# Interface substitutions in a minibinder against a betaproteobacterial cytoplasmic protein

Target, a cytoplasmic protein from Betaproteobacteria (possibly a single domain): MNELLAAYRYTTNNWAQIQASKLCGCCNCMQIFPPDEITAWAGLDLDRVDDPAAVAQQTAMCPRCGNEAVLGDQSGFPVNAPFLLRMNEAWFQRTLIRPAIKKK

Starting minibinder, 91 residues: NKKRIRRLKAILRFAKSLREAIMDFFFKNEVSIKQTKETLEILEAVQNFFEEIIKNISNKLLKKEFKRQKKKLDLLHGFLEAFYELQKANQ

The site comprised the target's N-terminal segment, from Met1 to Thr12, a hydrophobic patch around Trp91, and loops bearing Ala42 and Glu68. Binder helix 1 placed Glu20 and Asp24 against target Arg9, with Met23 and Phe27 packed alongside. Binder helix 3 presented Arg68 and Lys72 to target Glu68, followed by a hydrophobic stripe of Leu75, Leu76, Phe79 and Phe83.

All structures and binding effects were computed and would need to be confirmed by experiment. Each design was made from, and compared with, the best design up to that point, termed the parent.

## The contact face of helix 3

Design 1 combined R68L, L75M and L76Y. In the parent, Arg68 touched target Ala42 and formed a salt bridge with target Glu68, Leu75 lay against target Tyr8 and Trp91, and Leu76 also met that tyrosine. The model suggested that these substitutions hindered recognition of the target. No reliable pose emerged, so the loss of the charge pair was a plausible cause but could not be separated from the other changes.

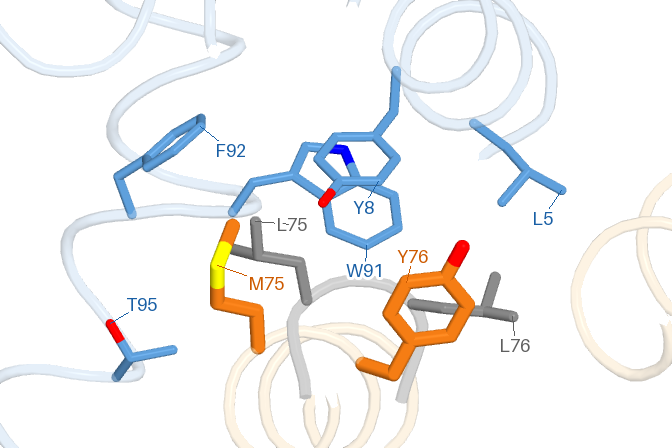
L75M and L76Y near target Leu5, Tyr8, Trp91 and Phe92, with old side chains in gray, new ones in orange and target residues in blue. These views use one predicted model apiece and draw its polar contacts as dashes; some don't hold up in repeat predictions, and the text doesn't count them.

Design 2 carried K72L. Binder Lys72 had formed a salt bridge with target Glu68 and a hydrogen bond with target Thr12. Predicted binding deteriorated. Leucine still touched Thr12 and kept a backbone hydrogen bond to target Tyr8, but both polar side-chain interactions were gone, suggesting that the lysine's charged tip mattered.

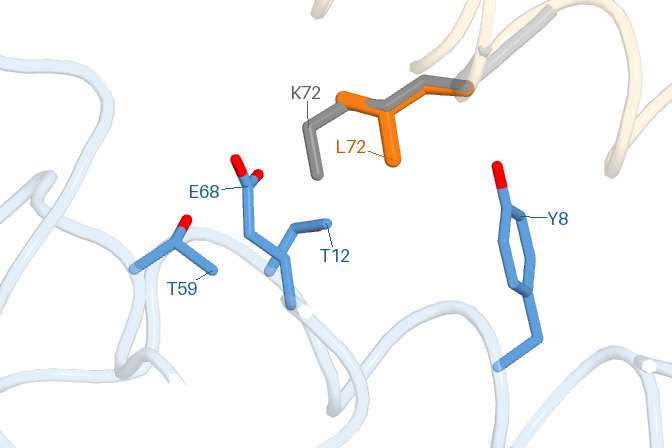
K72L beside target Tyr8, Thr12, Thr59 and Glu68.

Design 3 introduced L75F where leucine had rested on target Tyr8 and Trp91. With this substitution, the minibinder was predicted to become a weaker binder. The phenyl ring only grazed target Tyr8, Trp91 and Phe92, and the pose shifted, separating binder Lys72 and Leu76 from Tyr8. A rigid ring probably fitted this aromatic cluster less well than leucine did.

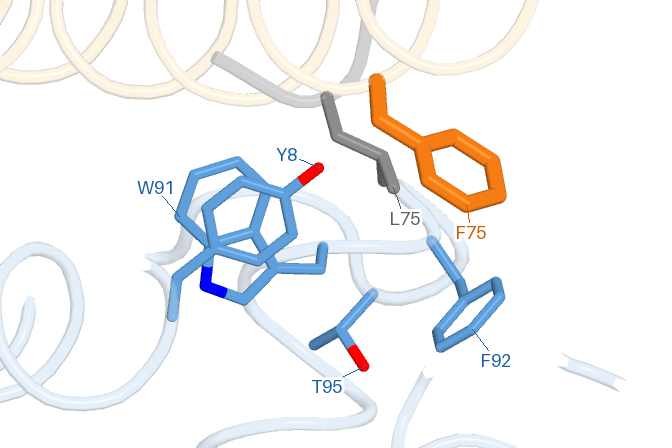
L75F among target Tyr8, Trp91 and Phe92.

In design 4, A82D replaced an alanine in marginal contact with target Met1. Computed affinity turned out higher, and this design became the parent. The aspartate itself only brushed target Ala90, but the binder repositioned, bringing Met23 onto target Leu5, Phe27 onto target Asn2 and Leu75 onto target Phe92. The benefit may therefore have been indirect. Binder Lys72 and Leu76 lost their contacts with target Tyr8 here too, so those losses alone were unlikely to explain the L75F result.

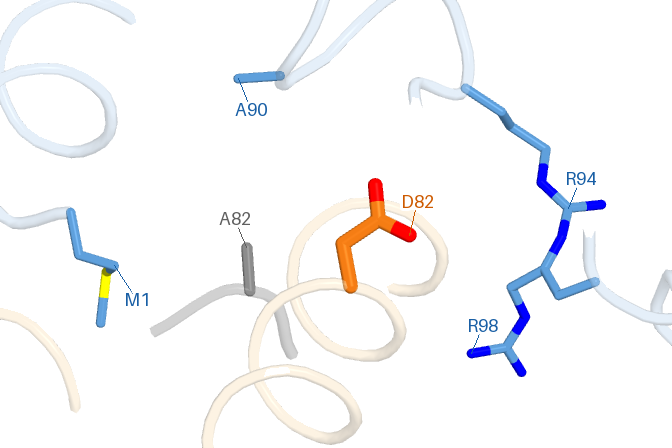
A82D with target Met1, Ala90, Arg94 and Arg98.

## Around the target's N-terminus and C-terminal segment

Design 5 carried F27Y, at a phenylalanine that lay against target Asn2 in the new parent. The model suggested that recognition was essentially unaffected, and the substitution was not kept. Tyrosine reached target Ala6 as well as Asn2, while binder Phe26 left target Met1. The added hydroxyl formed no evident hydrogen bond.

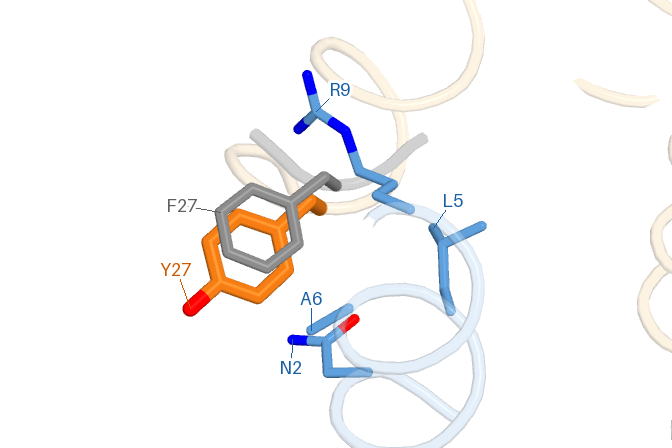
F27Y alongside target Asn2, Leu5, Ala6 and Arg9.

Design 6 introduced E85W at a glutamate that had scarcely reached target Arg98. Modelled binding remained comparable. The tryptophan found no lasting partner, suggesting that this position lay too far out for a large ring to help. Elsewhere, binder Phe79 gained target Leu4 and binder Phe26 lost target Met1.

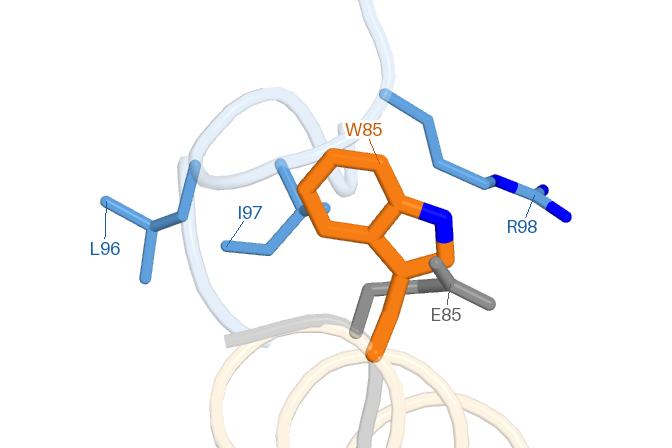
E85W and target Leu96, Ile97 and Arg98.

In design 7, D82E lengthened the aspartate that had brushed target Ala90. The resulting binder was predicted to be neither tighter nor weaker, and aspartate was retained. Glutamate made no persistent contact, consistent with the two acids being interchangeable at the edge of this pose.

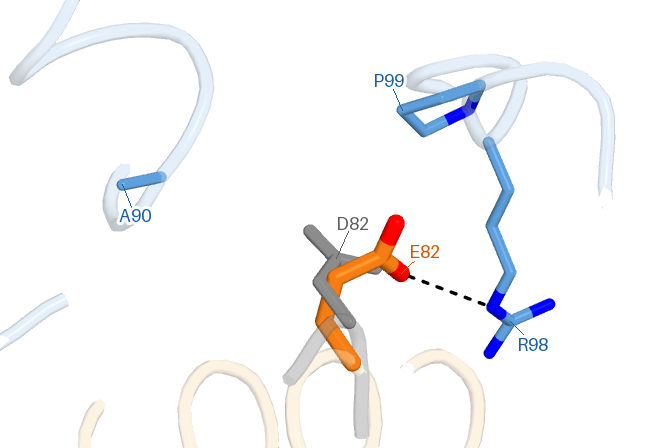
D82E with target Ala90, Arg98 and Pro99.

Design 8 combined R68E, F79M and F83I. Binder Arg68 had paired with target Glu68, Phe79 had nestled among target Met1, Leu5, Ala90 and Trp91, and Phe83 had covered target Met1. Predicted affinity turned out much lower. The binder could not be placed with confidence. Repulsion between the new glutamate and target Glu68 was one likely cause and the removal of two aromatic rings from the hydrophobic patch another, but neither was tested alone.

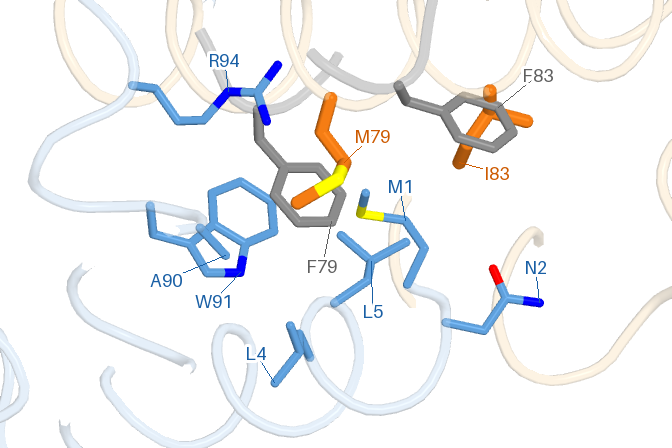
F79M and F83I near target Met1, Leu4, Leu5, Ala90 and Trp91.

Design 9 combined F27L, F66A and D74E. Binder Phe27 had touched target Asn2, whereas Phe66 and Asp74 had no stable contact with the target. The model suggested that the set greatly enhanced recognition, and it was carried forward with A82D as the new parent. Leu27 fitted against target Asn2, Leu5 and Ala6, while Ala66 and Glu74 stayed off the interface. Binder Phe79 gained target Leu4 and Asp82 settled against target Arg94 and Ile97, although Phe26 lost target Met1. The smaller leucine may have let the helices seat more closely, but indirect effects of the other two substitutions could not be excluded.

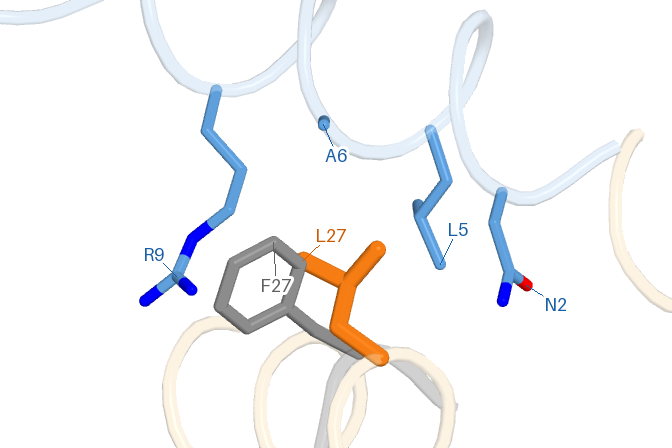
F27L alongside target Asn2, Leu5, Ala6 and Arg9.

## Helix 1 and the polar contacts around the core

Design 10 carried M23F, at a methionine that had spanned target Leu5, Tyr8 and Arg9. Predicted binding remained comparable, and the parent was kept. Phenylalanine held Leu5 and Arg9 but not Tyr8, which also lost contact with binder Leu75. A new contact between binder Leu62 and target Val49 may have offset this.

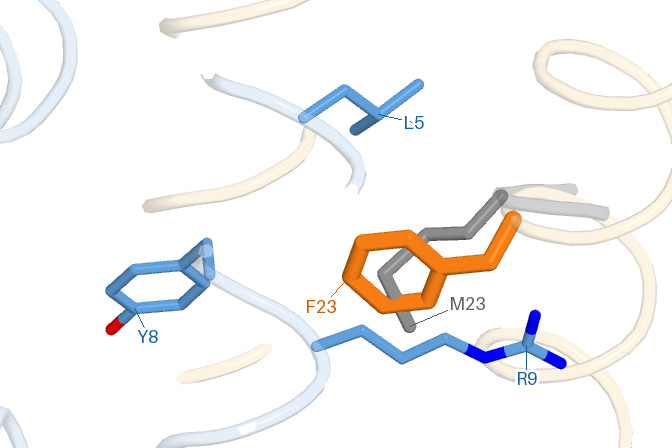
M23F facing target Leu5, Tyr8 and Arg9.

Design 11 combined M23Y, F79Y and D82G. Besides the same methionine, it altered Phe79, which lay among target Met1, Leu4, Leu5, Ala90 and Trp91, and Asp82, which now formed salt bridges with target Arg94 and Arg98. The modelled binder became neither tighter nor weaker. Tyr23 kept target Leu5 and Arg9, and Tyr79 lost target Leu4 but hydrogen-bonded to the backbone of Met1. Gly82 formed no salt bridges, and the one between binder Glu81 and target Arg94 also disappeared. Either gains balanced losses or these peripheral charge pairs contributed little.

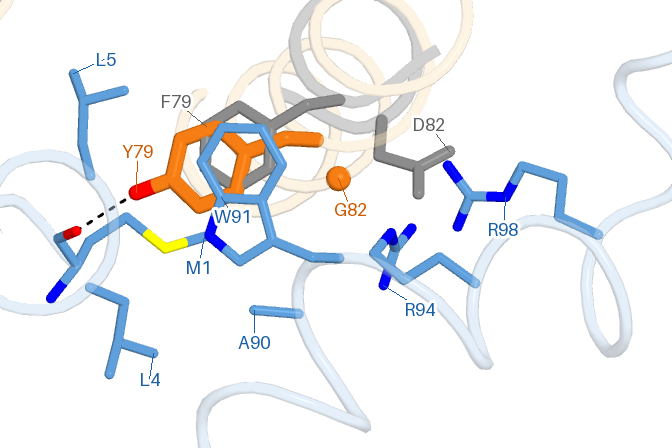
F79Y and D82G with target Met1, Leu5, Trp91, Arg94 and Arg98.

Design 12 combined R13H, M23E and R68Y. Binder Arg13 had engaged target Leu46 and Asp47, and Met23 had lain on the target's N-terminal helix. Arg68 had touched target Ala42 and Gly43 while bonding to Thr59 and Glu68. Computed affinity turned out far lower. His13 lost hold of the target, and Tyr68 merely rested on target Glu68, whose salt bridge with binder Lys72 also broke. Glu23 paired with target Arg9, but binder Glu20 ceased to do so. The combined loss of charge pairs and nonpolar packing probably accounted for the decline.

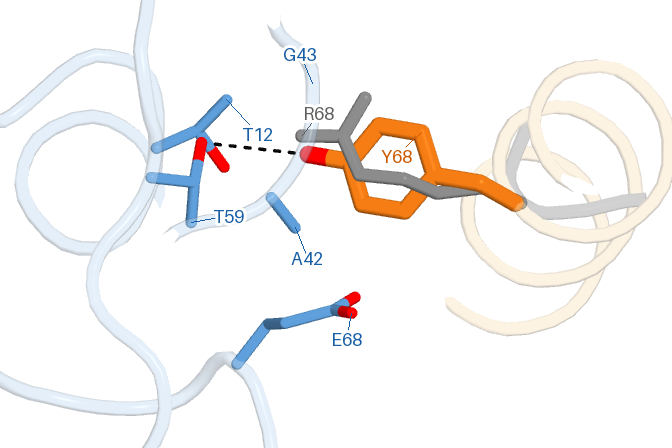
R68Y near target Ala42, Gly43, Thr59 and Glu68.

Design 13 changed the same Arg13 alone, as R13K; the arginine had lain on target Leu46 and paired with Asp47. The model suggested no appreciable effect on recognition. Lysine reproduced both interactions, so a long side chain with a positive tip appeared sufficient.

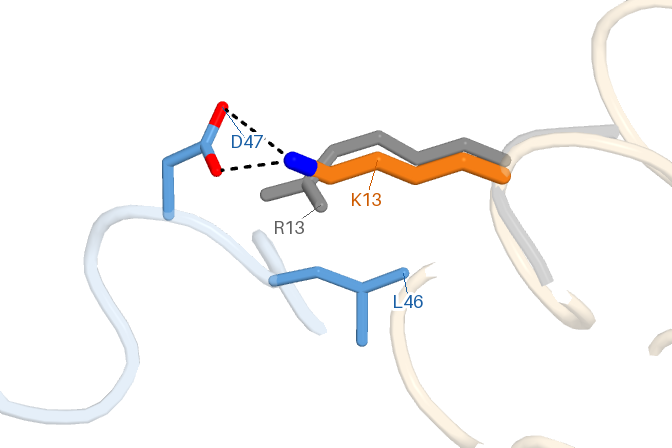
R13K beside target Leu46 and Asp47.

In design 14, K16L replaced a lysine that had skimmed target Leu44 and Leu46. Computed binding stayed comparable. Leucine made only glancing contact with target Asn13, and binder Asp82 no longer packed against target Arg94. The added nonpolar surface apparently found little to cover.

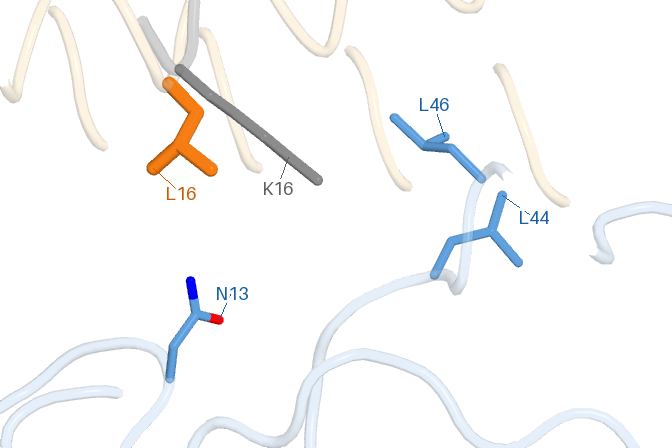
K16L with target Asn13, Leu44 and Leu46.

Design 15 combined S17D, M23F and Q35E. Of the original residues, only Met23 had consistently touched the target, at Leu5, Tyr8 and Arg9. The binder was predicted to become neither tighter nor weaker. Phe23 again met target Leu5 and Arg9, and both new acids remained out of contact, which probably explained the resemblance to M23F alone.

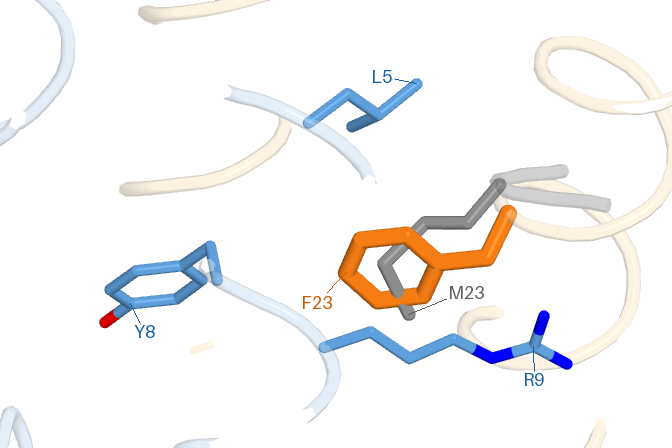
M23F in design 15, with target Leu5, Tyr8 and Arg9.

## The ends and middle of helix 3

Design 16 introduced E85L at the glutamate lying just within reach of target Arg98. Predicted affinity turned out essentially unchanged. Leucine only grazed target Ile101. As with tryptophan, a hydrophobic residue here seemed too peripheral to contribute.

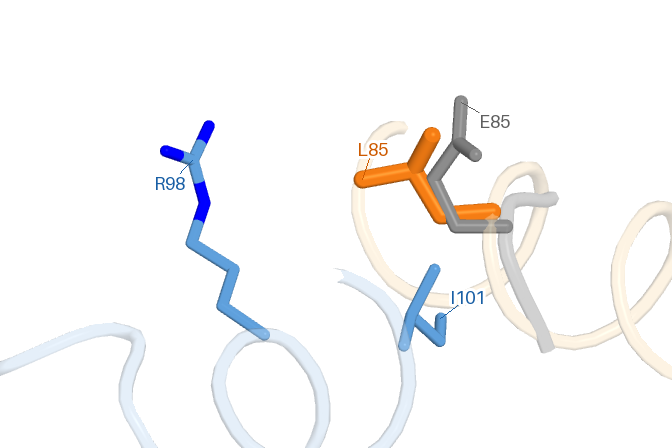
E85L near target Arg98 and Ile101.

Design 17 carried L75R, at the leucine seated against target Tyr8, Trp91 and Phe92. The model suggested that recognition was about the same, and leucine was retained. Arginine lay against Tyr8 and Phe92 and hydrogen-bonded to the backbone of Trp91, while binder Phe79 and Asp82 lost some packing. Its flexible aliphatic stem may have stood in for leucine, with the hydrogen bond compensating for those losses.

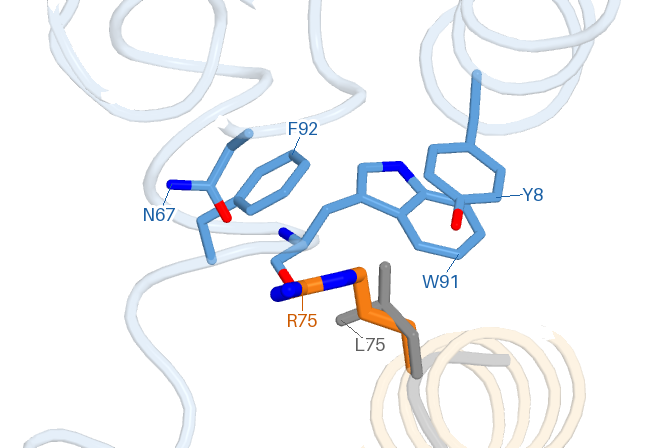
L75R among target Tyr8, Asn67, Trp91 and Phe92.

In design 18, L75W replaced that leucine in the same aromatic cluster. Predicted binding deteriorated sharply. Tryptophan touched target Tyr8, Asn67 and Phe92 but not Trp91, and binder Asp82 lost its packing against target Arg94 and Ile97. The latter loss had been tolerated with L75R, so the likelier cause was a bulky, rigid ring that could not engage target Trp91, much as with L75F.

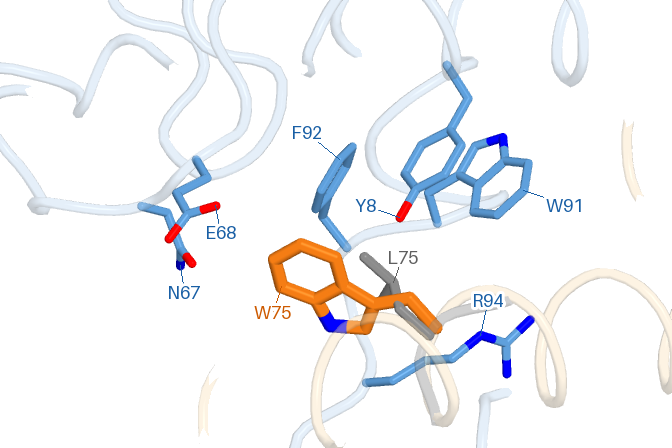
L75W among target Tyr8, Asn67, Trp91 and Phe92.

Design 19 introduced L61F at a leucine in slight contact with target Leu44 and Val49. The modelled binder became neither tighter nor weaker, and the parent stood. Phenylalanine came to rest on target Leu46, but this extra loop contact seemed to add little.

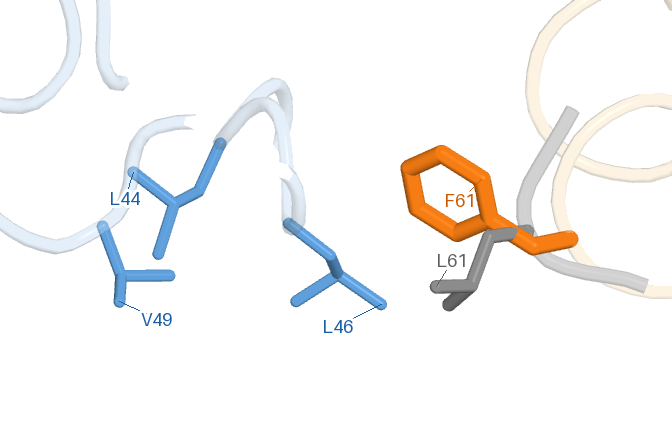
L61F beside target Leu44, Leu46 and Val49.

## The interface as a whole

The best overall was design 9, which carried F27L, F66A, D74E and A82D. Its interface was modelled with confidence, and it was predicted to bind far better than the starting minibinder.

Final sequence: NKKRIRRLKAILRFAKSLREAIMDFFLKNEVSIKQTKETLEILEAVQNFFEEIIKNISNKLLKKEAKRQKKKLELLHGFLEDFYELQKANQ

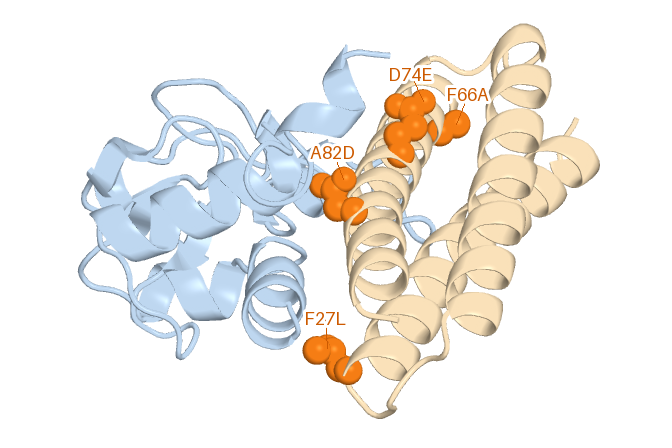
The final complex, with the target in pale blue, the binder in pale orange and side chains that differ from the start as orange spheres.

The predictions favored a hydrophobic core in which binder positions 23, 27, 75, 76, 79 and 83 covered the target's N-terminal segment and the patch around Trp91. Position 75 suited leucine or a flexible arginine, whereas position 23 accepted methionine or phenylalanine. The best design had leucine at 27 and phenylalanines at 79 and 83, although their individual contributions were not isolated.

Around this core, the predictions favored complementary charges: binder Arg68 and Lys72 against target Glu68, binder Glu20 and Asp24 against target Arg9, and arginine or lysine at 13 against target Asp47. Lys72 had the most direct support, since Arg68 was only replaced alongside other residues. An acid at binder position 82 was preferred to alanine, though its salt bridges were not shown to be essential.

Added hydrophobic surface at binder positions 16, 61 and 85 brought no predicted gain. The changes to avoid were aromatic rings at 75, loss of the polar contacts of Lys72, and combinations that removed Arg68 while altering the hydrophobic core.